Side-chain requirements of a minibinder against ribonuclease VapC

The starting design was a helical minibinder of 74 residues, which lay with its first and fourth helices against a largely helical patch of ribonuclease VapC from an Omnitrophica bacterium. All structures and binding changes described here were computed, and none was measured at the bench.

Target sequence: MSEWIWMNGNRVLLDTNAVIAFFDGVPAAEGAIWSFENRSVPVIVVGELRFGALRSHKVTENLSKIDWFVSQCEVLTVQNQTAIEYARIRNDLMRKGRPIPENDIWIAAMAAEYESPLITVDSHFAHVAGIEIIGI

Starting binder sequence: MSERTRRRLINFLKYLAEKIKFESERAREELEDLLDSVERGEISPDARDRFVALLEDLGRDPDEIEAILRLFFD

This is the structural model for those sequences.
Amino acid sequence: MSEWIWMNGNRVLLDTNAVIAFFDGVPAAEGAIWSFENRSVPVIVVGELRFGALRSHKVTENLSKIDWFVSQCEVLTVQNQTAIEYARIRNDLMRKGRPIPENDIWIAAMAAEYESPLITVDSHFAHVAGIEIIGI
Amino acid sequence: MSERTRRRLINFLKYLAEKIKFESERAREELEDLLDSVERGEISPDARDRFVALLEDLGRDPDEIEAILRLFFD
């Protein structure tokens, strides 16, 4: 159990803007992202990154950059436990009057599910109970 | 330095080691020495200064160094 927990404790989740900050050469993003053994990217974030690339002036170049980065990561998919955390977080945010974008709720749910920190530039996540934020 | 922060520093130094394989031999030696001491749990009082010197040798400017330092040393 201790070995298994130790390895799981070296995971970090990334939101879309954290990955973009890394692509843009932001030093805090580089330091935060690469200080963890397991970089985990929610599939929702992969979708947002690819959508942004498709709308850019350098589609092929940006898709290649995303493919390389994602190859360095574990891609996380939505599971039943994710849905349980999603419902809790959405209900709590509604009760607080602090709505956040739909995709961000799913990202936060995965951070809670994996009990792992989330690297983000967004203040949205400050209102989500039960997740650790690494702000950049 | 907490055990969690120490592990994060080790991971970042390993990342830098892979990234700088064509950089100066001085920077590589500085990195290897620092990584060895951090892996052994021997975080000397000058570890911060050695990390700064390493980042300077890798061409990082002061604002970049400060941003990275805050992750591990403050």
């Amino acid at each position: 159990m201790s070995e298994w927990i130790w390895m799981n404790g070296n995971r970090v989740l990334l939101d879309t803007n954290a990955v973009i900050a890394f692509f843009d050469g932001v030093p805090a993003a580089e330091g935060a992202i690469w200080s963890f053994e397991n970089r985990s990217v929610p599939v929702i974030v992969v979708g947002e990154l690819r959508f942004g690339a498709l709308r850019s002036h350098k589609v092929t170049e940006n898709l290649s950059k995303i493919d390389w980065f994602v190859s360095q990561c574990e891609v996380l998919t939505v599971q039943n436990q994710t849905a349980i955390e999603y419902a809790r977080i959405r209900n709590d945010l509604m009760r607080k009057g602090r709505p956040i974008p739909e995709n961000d709720i799913w990202i936060a749910a995965m951070a809670a599910e994996y009990e792992s920190p989330l690297i983000t530039v967004d203040s949205h996540f400050a209102h989500v109970a039960g997740i650790e934020i690494i702000g950049i | 330095m907490s055990e969690r922060t120490r592990r994060r520093l080790i991971n970042f130094l390993k990342y830098l080691a892979e990234k700088i394989k064509f950089e100066s031999e001085r920077a590589r030696e500085e990195l290897e020495d620092l990584l060895d001491s951090v892996e052994r749990g021997e975080i000397s009082p000058d570890a911060r200064d050695r990390f700064v010197a390493l980042l300077e040798d890798l061409g990082r400017d002061p604002d970049e160094i400060e941003a990275i330092l805050r992750l591990f040393f403050d």

The binder's first helix ran across the target's Glu30, Gly31, Trp34, Ser35 and Phe36, and also reached its Trp6 and Glu132. The fourth helix covered the target's Pro27, Ala28, Gly31, Ala32 and Ser35. Each mutant was made from the best design so far, termed the parent, and compared with it. Edited positions always belong to the binder.

In the mutant R7G+R8Y+R60N, three arginines were replaced. Arg7 had rested on the target's Trp6, Arg8 had hydrogen-bonded to its Ser35 and touched Phe36, and Arg60 had formed a salt bridge with its Glu30. It seemed from the prediction that these edits were strongly unfavorable to binding. No reliable pose emerged. Lost polar contacts or a helix loosened by glycine could each have contributed.

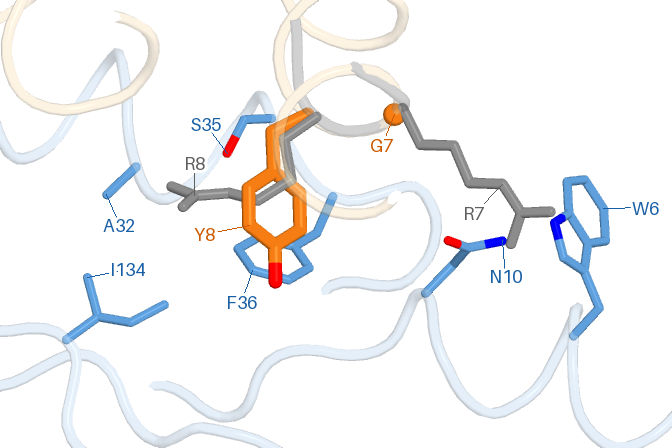
R8Y and R7G overlaid on the parent's pose near target Trp6, Ser35 and Phe36, with old side chains gray, new ones orange and target residues blue. The close-ups each come from a single predicted structure, whose polar contacts are dashed; the text goes by what most predictions agree on, which may be fewer bonds.

F12I+E64D altered Phe12, which lay over the target's Glu30, Gly31, Trp34 and Ser35, and Glu64, which touched its Pro27. The predicted effect was highly unfavorable for binding, and the binder could not be placed with confidence. Glycine leaves room on a helix surface for a flat ring, which branched isoleucine may have filled poorly.

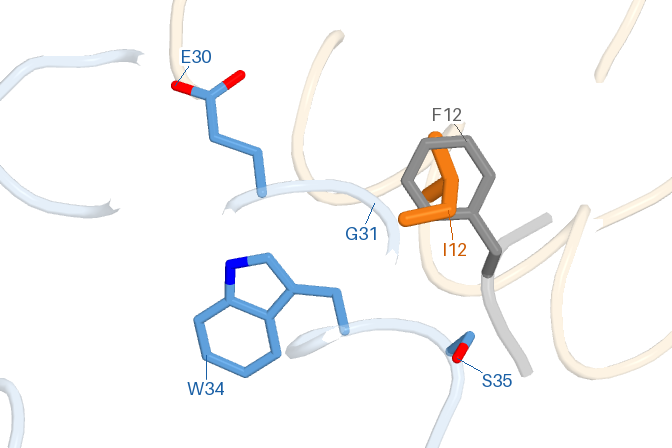
F12I beside target Glu30, Gly31, Trp34 and Ser35.

F12K+E64D+A67K changed the same two residues along with Ala67, a neighbor of the target's Ala28. The computed outcome was a large loss of binding, again without a settled pose. The lysines plausibly brought charge to surfaces better suited to nonpolar packing.

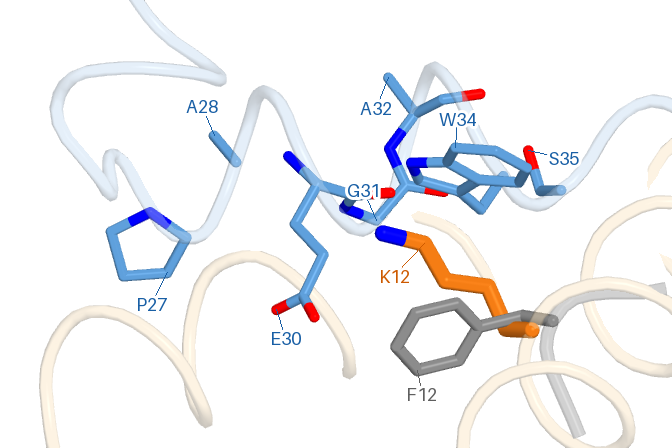
F12K overlaid on the parent's pose, with target Glu30, Gly31, Trp34 and Ser35 among the residues drawn.

S24N+D36E+E56Q involved a loop and the second and third helices, at positions with no persistent target contact. These edits appeared favorable to predicted binding, and the mutant became the parent. The new residues also stayed off the target, so contacts did not explain the gain. Glutamate suits a helix better than aspartate does, which may have steadied the fold.

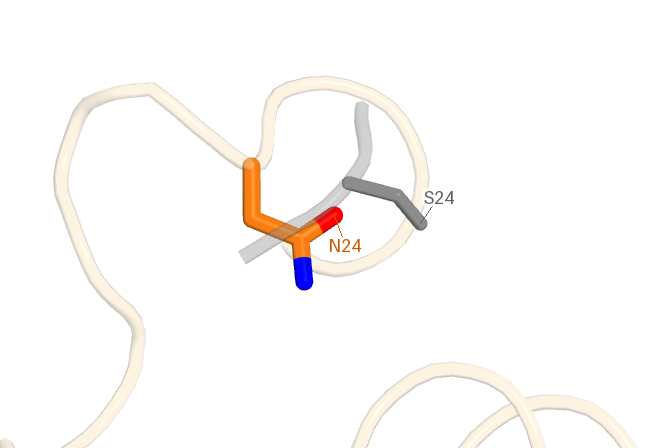
S24N, with no target residue close enough to be drawn.

R4V+F12M+Y15V replaced Phe12 together with Arg4, which paired with the target's Glu132, and Tyr15, which hydrogen-bonded to its Glu30 and leaned on Trp34. The modelled effect on binding was severely unfavorable, and the pose became uncertain. Valine could supply neither polar interaction, and two aromatic rings had been removed at once.

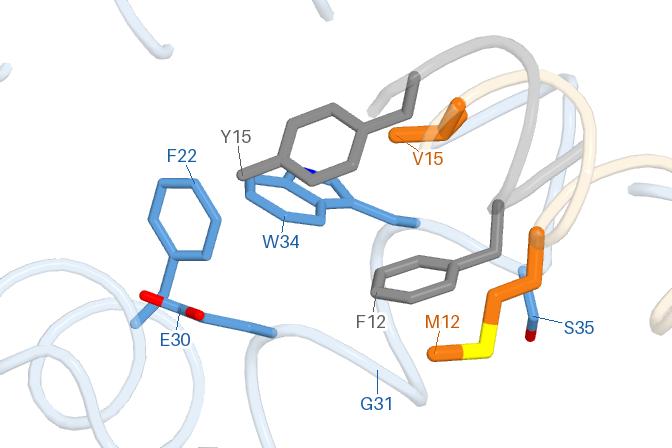
F12M and Y15V near target Phe22, Glu30, Gly31, Trp34 and Ser35.

N11T+I20N edited Asn11, which hydrogen-bonded to the backbone of the target's Ser35, and Ile20, which had no regular contact. The outcome was a predicted gain in binding, and both edits were carried forward. Thr11 lacked the hydrogen bond but packed against the target's Ser35, Phe36 and Glu37, while Asn20 remained clear of the interface. The binder's Lys19 gained a salt bridge to target Glu30, and its Ala67 picked up contact with target Ala28. These additions may have outweighed the missing bond.

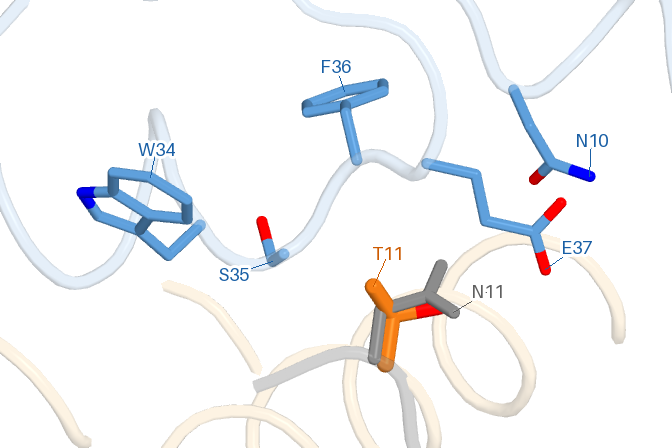
N11T beside target Trp34, Ser35, Phe36 and Glu37.

T11N+F22G+L31A reverted Thr11, with its packing on target Ser35 to Glu37, and shortened the binder's Phe22 and Leu31, neither a steady contact. The combination seemed, in the model, very unfavorable to binding. Asn11 recovered its backbone hydrogen bond, but Arg8 lost its bond to target Ser35 and Ala67 left target Ala28. Removing two large hydrophobic side chains may have weakened the fold that positioned these residues.

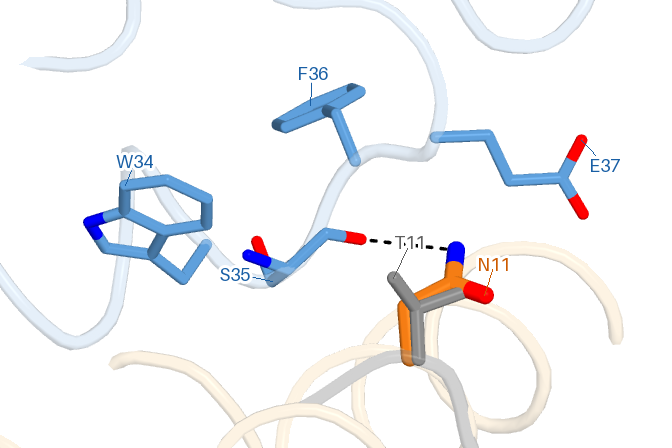
T11N with target Trp34, Ser35, Phe36 and Glu37.

R4L+R8W+E64D replaced the binder residues that met the target at Glu132, at Ser35 and Phe36, and at Pro27, respectively. The expected effect on binding was sharply unfavorable, with no dependable pose. Added hydrophobic bulk apparently could not stand in for the arginines' polar contacts, although the shorter acid at position 64 may have shared the blame.

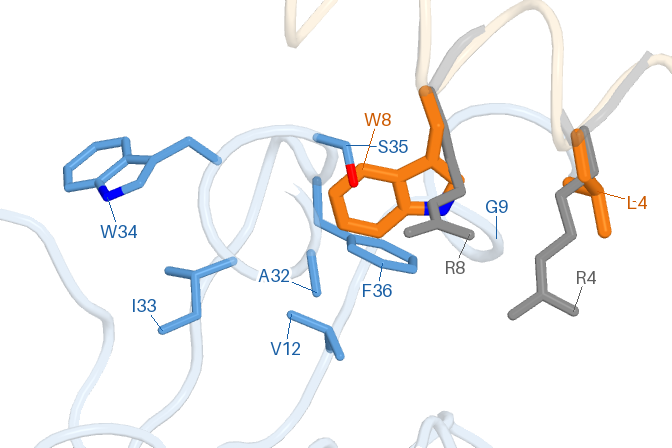
R8W and R4L overlaid on the parent's pose near target Ala32, Trp34, Ser35 and Phe36.

R6Y+Y15W+L71I+F72A changed the non-contacting Arg6, Tyr15 on target Glu30 and Trp34, Leu71 on target Gly31 and Ala32, and Phe72 on target Ser35. The outcome was a steep fall in predicted binding, and the binder's placement was unresolved. Tryptophan lacks the tyrosine hydroxyl and alanine gives up a whole ring, so both helices may have lost their grip.

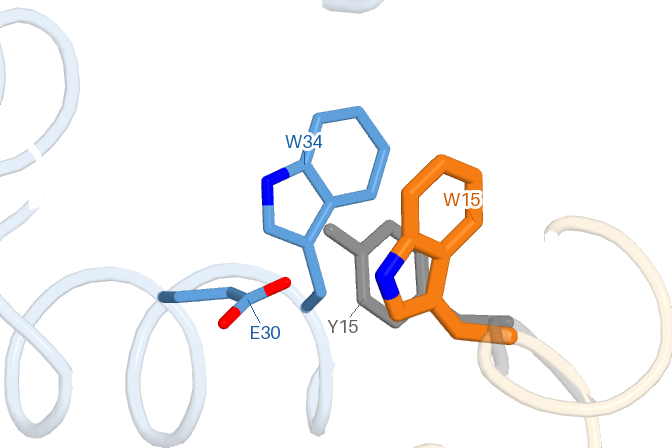
Y15W overlaid on the parent's pose beside target Glu30 and Trp34.

A67N+L71R edited the two residues covering the target's Ala28, Gly31 and Ala32. The pair appeared strongly unfavorable to computed binding and yielded no trustworthy complex. Those small target residues have no side-chain groups to satisfy an amide or a charge, which probably made them poor partners.

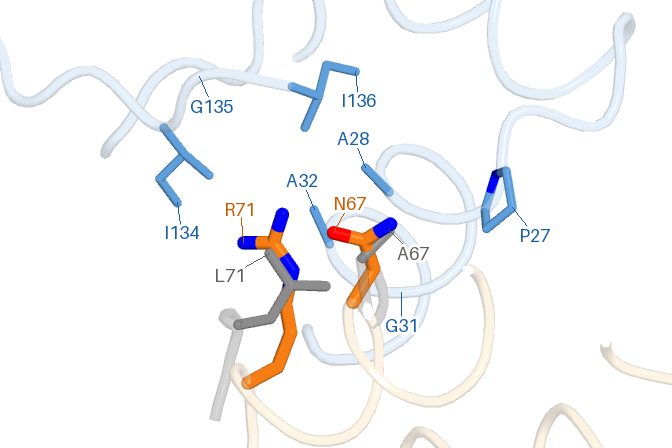
L71R and A67N near target Pro27, Ala28, Gly31 and Ala32.

R8L+L71Y+F72E replaced Arg8 and Phe72, both on the target's Ser35, and Leu71, over its Gly31 and Ala32. The predicted effect was again very unfavorable for binding, and no clear pose was found. Leucine could not keep the arginine's hydrogen bond, tyrosine may have crowded the helices, and glutamate put a charge where a ring had packed.

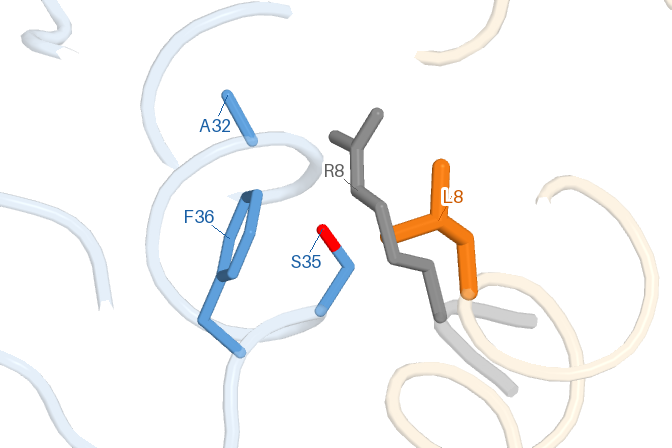
R8L overlaid on the parent's pose beside target Ala32, Ser35 and Phe36.

T11N+V38L+F51L+L71V combined edits of Thr11, against target Ser35 to Glu37, and Leu71, against target Gly31 and Ala32, with two away from the interface. The modelled outcome was a gain in binding, and this mutant became the parent. Asn11 restored the bond to the target's Ser35 backbone while keeping all three packing partners. Val71 touched target Ala28 as well as Gly31 and Ala32, although Ala67 gave up that alanine, and Phe12 gained a backbone-to-backbone hydrogen bond with target Trp34. Leu38 and Leu51 made no lasting contact. The smaller valine may have let the helices seat more closely, but no edit was isolated. The result also suggested that the earlier loss with T11N had come from its companion edits.

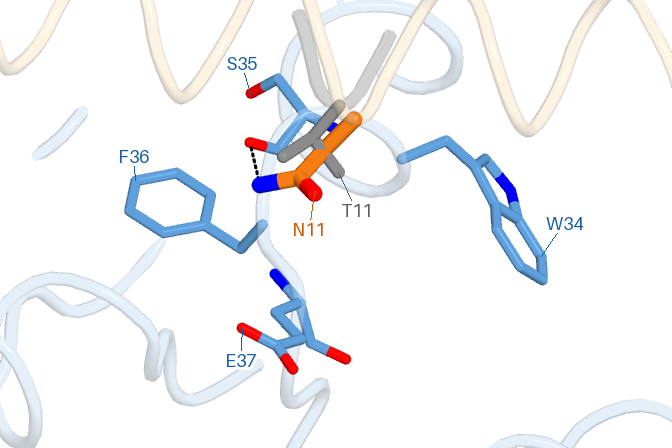
T11N next to target Trp34, Ser35, Phe36 and Glu37.

R8H+Y15L+E64A+F72Y altered Arg8 and Phe72 at the target's Ser35, Tyr15 at its Glu30 and Trp34, and Glu64 at its Pro27. The set seemed highly unfavorable to predicted binding and left the pose in doubt. Histidine's shorter reach and leucine's lack of a hydroxyl may have cost two hydrogen bonds.

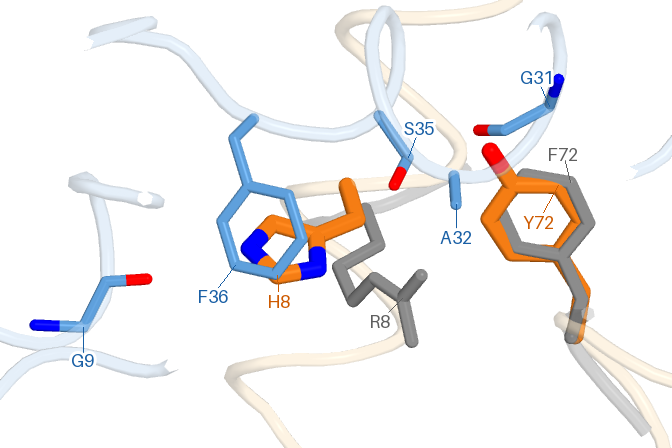
R8H and F72Y overlaid on the parent's pose near target Gly31, Ala32, Ser35 and Phe36.

R4I+R8N+F12W+E64H replaced the binder's contacts with target Glu132, Ser35, the surface around Gly31, and Pro27. The computed effect on binding was heavily unfavorable, with no credible pose. Isoleucine could not form the salt bridge, and the larger ring may have fitted poorly over the glycine.

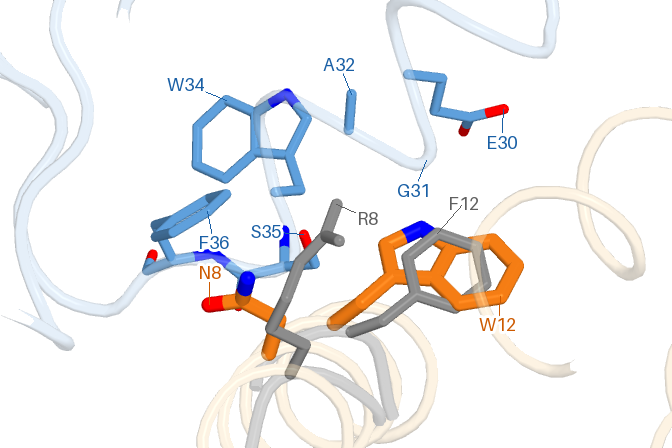
R8N and F12W overlaid on the parent's pose, with target Glu30, Gly31, Trp34, Ser35 and Phe36.

E3R+R8H+F12Y+A67I changed the non-contacting Glu3, Arg8 on target Ser35 and Phe36, Phe12 over target Gly31, and Ala67, which now touched target Pro27. The expected outcome was a large loss of binding, and the complex was poorly defined. Extra bulk at two close contacts may have compounded the removal of Arg8.

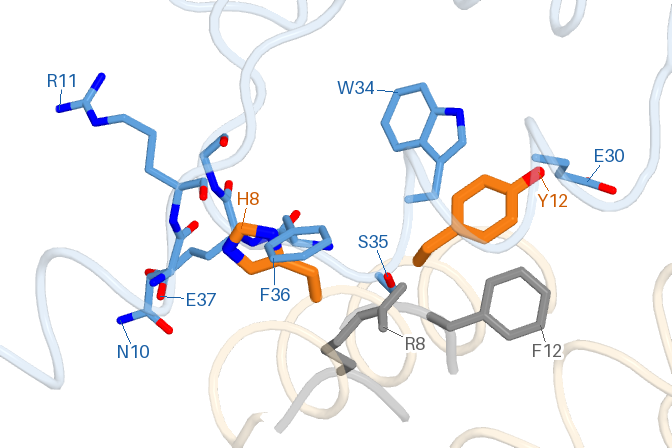
F12Y and R8H overlaid on the parent's pose near target Glu30, Trp34, Ser35 and Phe36.

F12Y+R60F+E64P+A67N edited Phe12, which packed around target Gly31 and bonded to the Trp34 backbone, Arg60, which paired with target Glu30, and the two residues at 64 and 67 on target Pro27. These edits appeared unfavorable to predicted binding, and the parent was retained. Tyr12 kept only the target's Gly31 and Ser35. Phe60 exchanged the salt bridge for packing on target Pro27, which Pro64 also touched, and Asn67 merely grazed target Ala28. Asn11 lost target Phe36 and Val71 lost target Gly31, suggesting a looser fit across both helices.

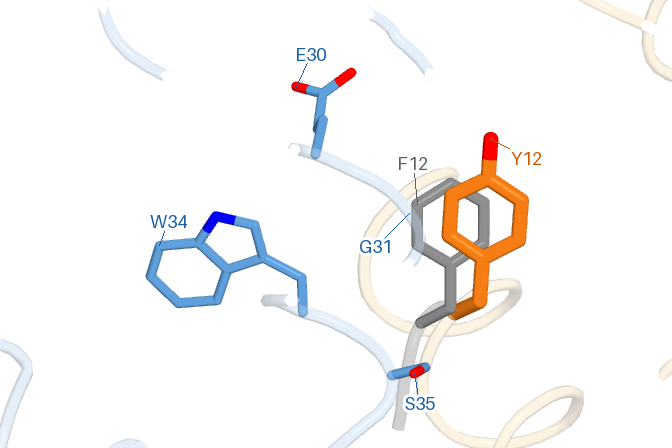
F12Y beside target Glu30, Gly31, Trp34 and Ser35.

The best design overall was therefore the starting binder with I20N+S24N+D36E+V38L+F51L+E56Q+L71V, position 11 having returned to asparagine. It was predicted to bind far better than the start, through a confidently modelled interface. Of its altered residues, only Val71 steadily touched the target.

Final binder sequence: MSERTRRRLINFLKYLAEKNKFENERAREELEDLLESLERGEISPDARDRLVALLQDLGRDPDEIEAILRVFFD

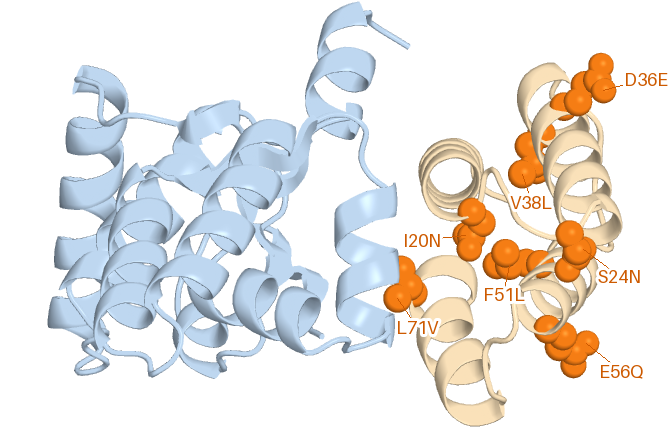
The final complex, with the target pale blue, the binder pale orange and side chains that differ from the start as orange spheres.

The predictions favored a binder that kept its first-helix contacts, although edits always came in groups and individual preferences remained inferences. Phenylalanine was preferred at position 12, over the target's Gly31, and arginine at position 8, beside its Ser35 and Phe36. Every mutant replacing either fared worse. Position 11 accepted asparagine or threonine, with asparagine bonding to the target's backbone. The target's acids called for complementary partners: Arg4 for Glu132, and Tyr15, Lys19 and Arg60 for Glu30.

On the fourth helix, the predictions favored compact nonpolar residues, Ala67, Ile68 and Val71, against the target's Pro27, Ala28, Gly31 and Ala32, flanked by Glu64 and Phe72. They argued against charged or bulky replacements on that patch, against trading the polar anchors for hydrophobic groups, and against stripping large hydrophobic residues from the binder's fold. Moderate changes away from the interface accompanied every predicted gain.